# Exploring an antibody interface with a MoaD/ThiS family protein

Our target was a MoaD/ThiS family protein from the Asgard group.

Target sequence: MKIRIIGFVKKYFGFEEKEVHFEGKKRLDEILDFTDVPVNLMAVIVNEKAAKIDQEVENTDKVIITQIVAGGC

Starting antibody Fv, with heavy (HC) and light (LC) chains each numbered sequentially: VH: QVQLQQWGAGLLKPSETLSLTCAVYGGSFRGYYWSWIRQPPGKGLEWIGEINHSGVYIYNPSLKSRVTMSVDTSKNQFSLKVSSVTAADTAVYFCARRVTRTGEIDVWGKGTTVTVSS VL: QSVLTQPPSASGTPGQRVSISCSGSSSNSRSSDVWWYQQLPGTAPKLLIFDNDERPSGVPDRFSGSKSGTSASLAISGLRSEDEADYYCAASVGPTSAVVFGTGTKVTVL

However plausible, the structures and binding effects here were all predicted, not measured.

## 1. HC position 101

Owing to the replacement of R with E at HC position 101, the modelled complex weakened. In CDR-H3, R101 had rested against target Y12 and shared a backbone hydrogen bond with target G14. Glutamate only grazed G14, so a shorter, acidic side chain seemed a poor match.

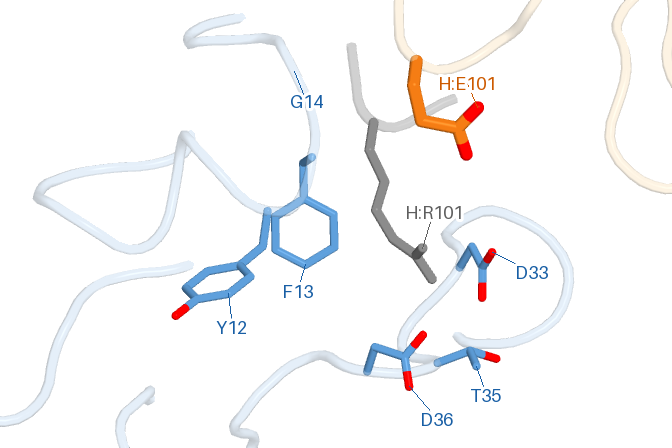
R to E at HC position 101, with the old side chain gray, the new one orange, and target residues including Y12, G14 and D33 blue. The close-ups each come from a single predicted structure, whose polar contacts are dashed; the text follows the consensus of the predictions, so the two can differ.

## 2. HC position 57

With Y to K introduced at HC position 57, predicted affinity fell. This CDR-H2 tyrosine had lain against target H21, paired backbones with it, and hydrogen-bonded to target E23. The lysine variant could not be placed reliably, so we can only suspect that the ring mattered.

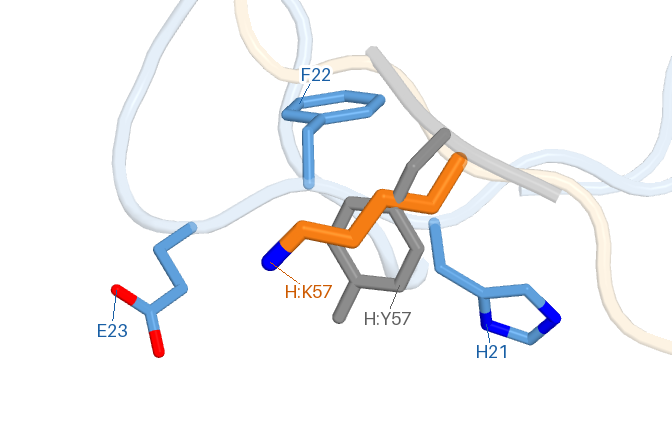
Y to K at HC position 57, beside target H21, F22 and E23.

## 3. HC positions 57 and 101

In silico, combining Y to F at HC position 57 with R to A at HC position 101 lowered affinity relative to the parent sequence. The replacements removed tyrosine's hydroxyl and most of the arginine side chain that had met target Y12. No dependable structure emerged, and their effects could not be separated.

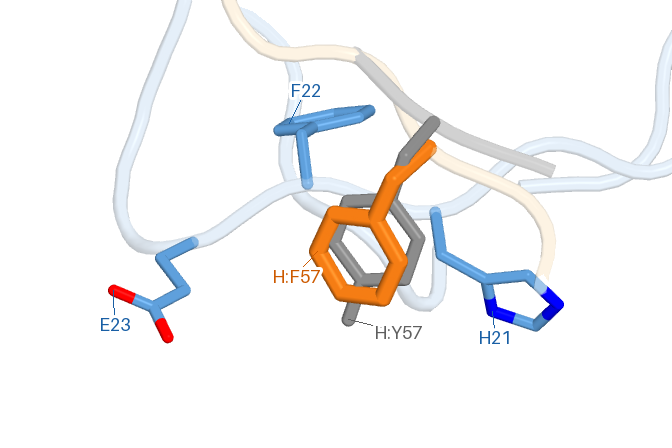
Y to F at HC position 57, near target H21, F22 and E23.

## 4. HC position 57

For the variant with Y to H at HC position 57, predicted affinity declined. Histidine preserved the packing and backbone pairing with target H21, even adding a hydrogen bond to that backbone. What went missing? The bond to target E23, perhaps beyond the smaller ring's reach.

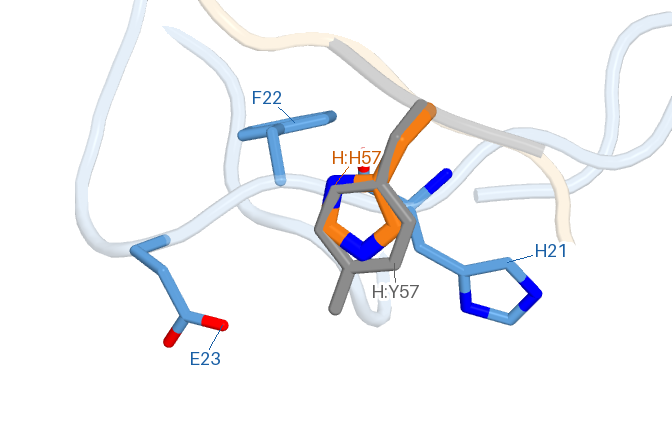
Y to H at HC position 57, with target H21, F22 and E23.

## 5. HC position 57 and LC position 31

Owing to Y to Q at HC position 57 and S to Y at LC position 31, the modelled complex weakened sharply. The ring against target H21 was gone, while a bulky one replaced a CDR-L1 serine that had skimmed target E16. The binding geometry was uncertain, and neither replacement could be singled out.

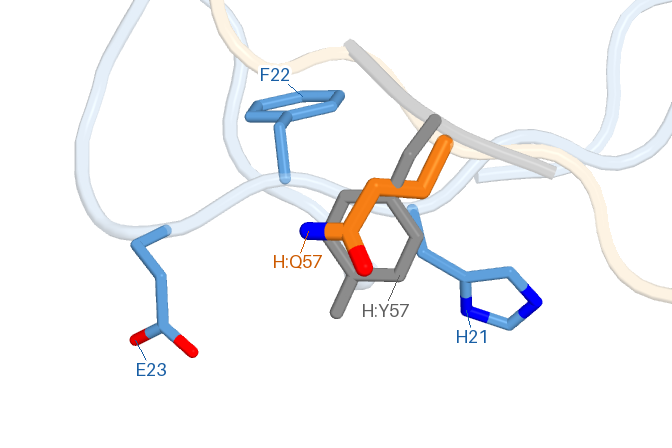
Y to Q at HC position 57, alongside target H21, F22 and E23.

## 6. LC position 94

With G to N introduced at LC position 94, predicted affinity rose substantially. In CDR-L3, glycine had brushed target E17; asparagine brushed both E16 and E17, and neighbouring LC P95 settled against E17. Such light contacts hardly explained the gain, though replacing flexible glycine may have steadied the loop. This variant became the parent sequence.

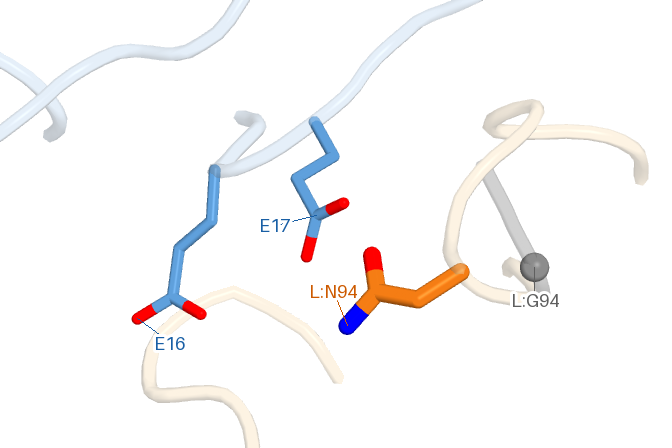
G to N at LC position 94, beside target E16 and E17.

## 7. LC positions 29 and 94

In silico, the variant with S to D at LC position 29 and N to Q at LC position 94 lost affinity relative to the parent sequence. Position 29, previously without a stable contact, now put negative charge near target E16, while glutamine only skimmed target F15 through K18. The parent's salt bridge between HC R101 and target D33 also disappeared. Repulsion may have contributed, but was not isolated.

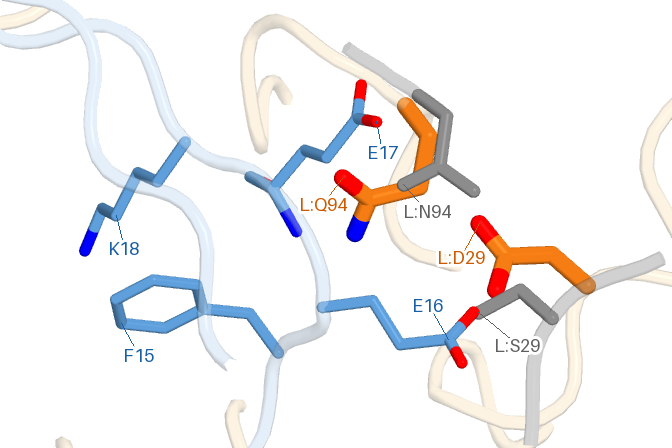
S to D at LC position 29 and N to Q at LC position 94, with target F15 through K18.

## 8. LC position 92

For the variant with S to E at LC position 92, predicted affinity held about steady. Serine had made no lasting contact, whereas glutamate formed a salt bridge with target K18. Other shifts may have cancelled the benefit: positive HC R98 came near K18, HC V56 left target F22 and K26, and HC R101 lost its salt bridge. The replacement was not kept.

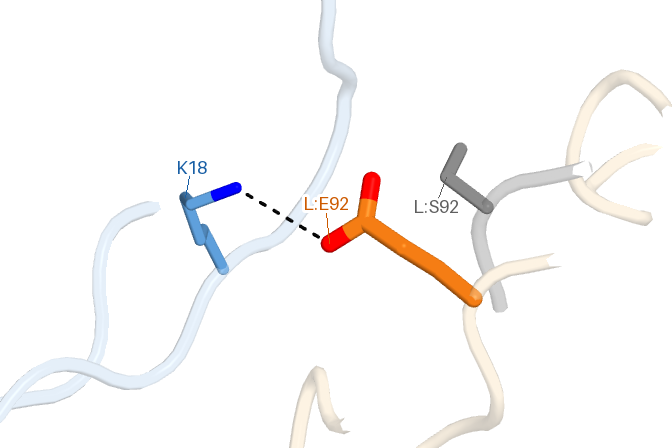
S to E at LC position 92, near target K18.

## 9. HC position 101

Owing to R to F at HC position 101, the modelled complex weakened greatly. In this parent sequence, arginine had hydrogen-bonded to the target backbone at Y12 and T35 and paired with the charge of D33. Phenylalanine leaned on target Y12 and F13 instead, apparently a poor exchange for those polar bonds.

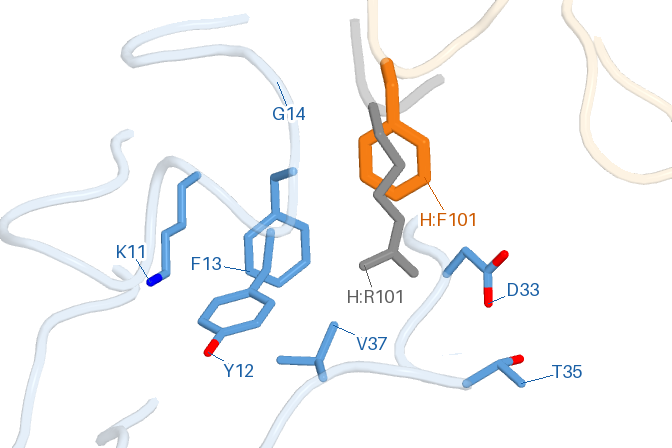
R to F at HC position 101, amid target Y12, F13, D33 and T35.

## 10. HC position 101

With R to Y introduced at HC position 101, predicted affinity fell steeply. Tyrosine lay against target Y12, but its hydroxyl recovered none of arginine's polar bonds. That again suggested a preference for a flexible, positively charged donor.

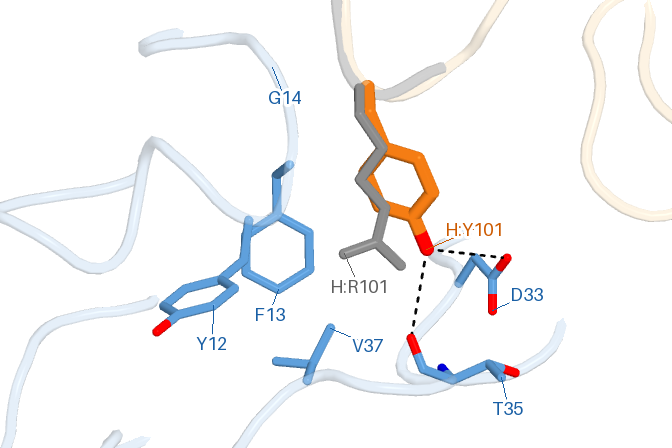
R to Y at HC position 101, with target Y12, D33 and T35.

## 11. HC positions 56 and 101

In silico, V to I at HC position 56 together with R to E at HC position 101 left affinity far below that of the parent sequence. Valine had nestled among target V20, F22, K26 and I31. Isoleucine might have crowded that patch, and glutamate might have repelled target D33, but without a trustworthy structure both remained guesses.

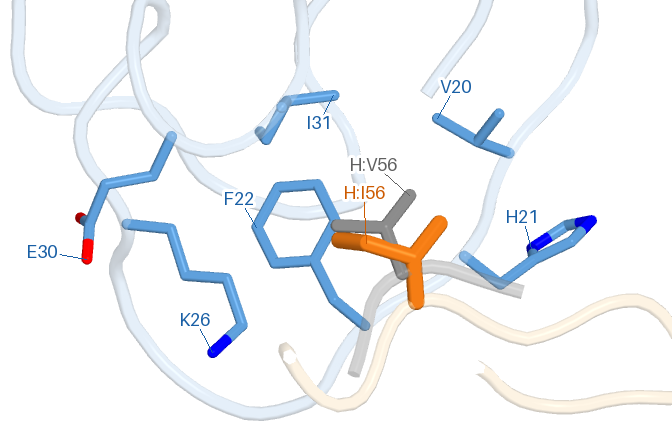
V to I at HC position 56, among target V20, F22, K26 and I31.

## 12. LC position 96

For the variant with T to Y at LC position 96, predicted affinity declined. Threonine's backbone had hydrogen-bonded to that of target E19; tyrosine made only glancing contact with target K18 and E19. The HC R101 salt bridge went too. Perhaps the large ring disturbed the alignment of the backbones.

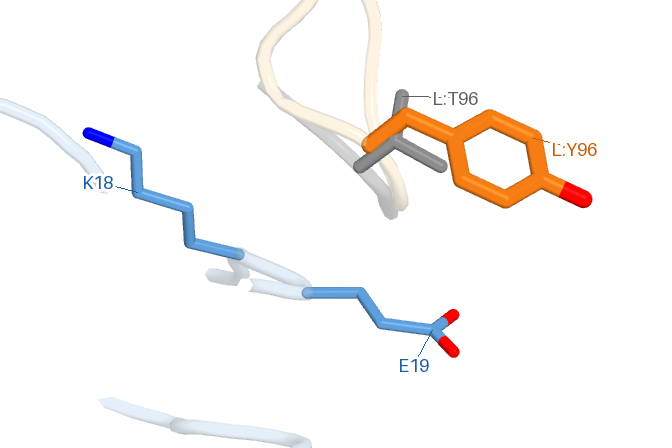
T to Y at LC position 96, beside target K18 and E19.

## 13. HC position 101

Owing to R to K at HC position 101, the modelled complex strengthened. Lysine retained the hydrogen bonds to the target backbone at Y12 and T35, although it now rested against D33 without a salt bridge. The contacts left the gain unexplained; possibly the slimmer cation fitted more easily. This became the parent sequence.

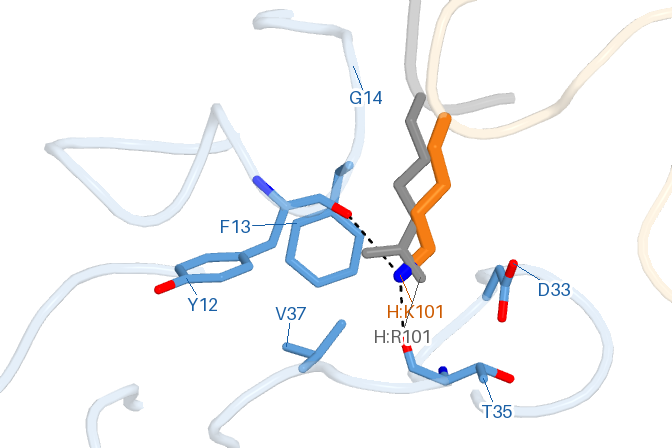
R to K at HC position 101, near target Y12, D33 and T35.

## 14. LC positions 95 and 96

With P to N at LC position 95 and T to N at LC position 96 introduced, predicted affinity fell. N95 still touched target E17, and N96 met target F15, but the backbone bonds to target K18 and E19 vanished. Together, the replacements probably reshaped the loop along this strand.

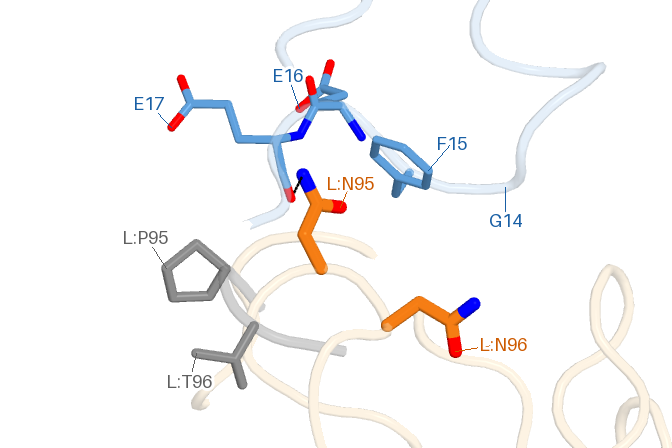
P to N at LC position 95 and T to N at LC position 96, with the old binder overlaid on the new pose near target G14 through E17.

## 15. HC position 99 and LC position 97

In silico, the variant with V to S at HC position 99 and S to G at LC position 97 gained affinity over the parent sequence. Neither residue at HC position 99 held a stable target contact. LC S97 had bonded to target E17's backbone and touched K18; glycine bonded to E17 through its own backbone. Elsewhere, HC E50 gained a salt bridge with target K18, and HC T100 took over packing against target D33 from HC K101. The loops may have resettled, but neither replacement alone earned the credit. Both were kept.

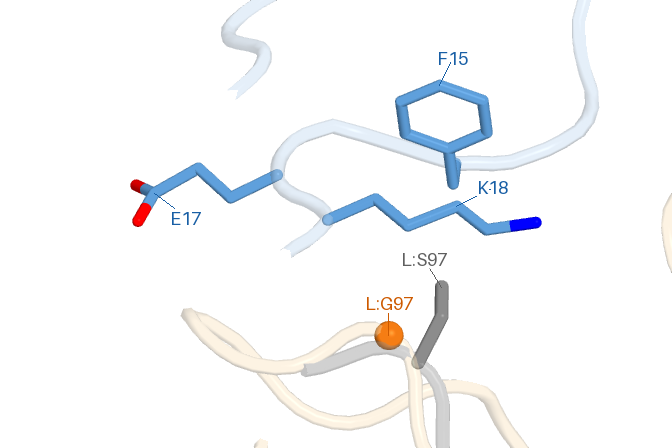
S to G at LC position 97, with target F15, E17 and K18.

## What this target wanted

That last variant was the best overall, with predicted binding far better than at the start. It carried V to S at HC position 99, R to K at HC position 101, G to N at LC position 94 and S to G at LC position 97.

Final sequence: VH: QVQLQQWGAGLLKPSETLSLTCAVYGGSFRGYYWSWIRQPPGKGLEWIGEINHSGVYIYNPSLKSRVTMSVDTSKNQFSLKVSSVTAADTAVYFCARRSTKTGEIDVWGKGTTVTVSS VL: QSVLTQPPSASGTPGQRVSISCSGSSSNSRSSDVWWYQQLPGTAPKLLIFDNDERPSGVPDRFSGSKSGTSASLAISGLRSEDEADYYCAASVNPTGAVVFGTGTKVTVL

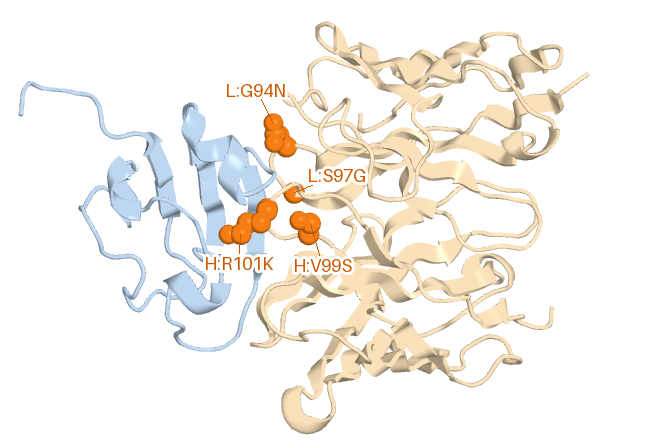
The whole final complex, with the target pale blue, the binder pale orange, and side chains differing from the start as orange spheres.

So what did the predictions favor? In CDR-H2, they favored tyrosine at HC position 57 against target H21, flanked by hydrophobic HC V56 and I58 around target V20. In CDR-H3, they favored a flexible cation at HC position 101, preferably lysine, which in the final model bonded to the target backbone and formed a salt bridge with D33.

In CDR-L3, they favored LC N94, which ultimately hydrogen-bonded to target E16 and E17, followed by P95, T96 and G97 pairing backbones with target E17 through K18 and E19. An added salt bridge to target K18 from LC position 92 brought no net predicted gain.

The predictions argued against acidic or aromatic residues at HC position 101, against giving up HC Y57, and against replacements that broke the light chain's backbone pairing with the target strand.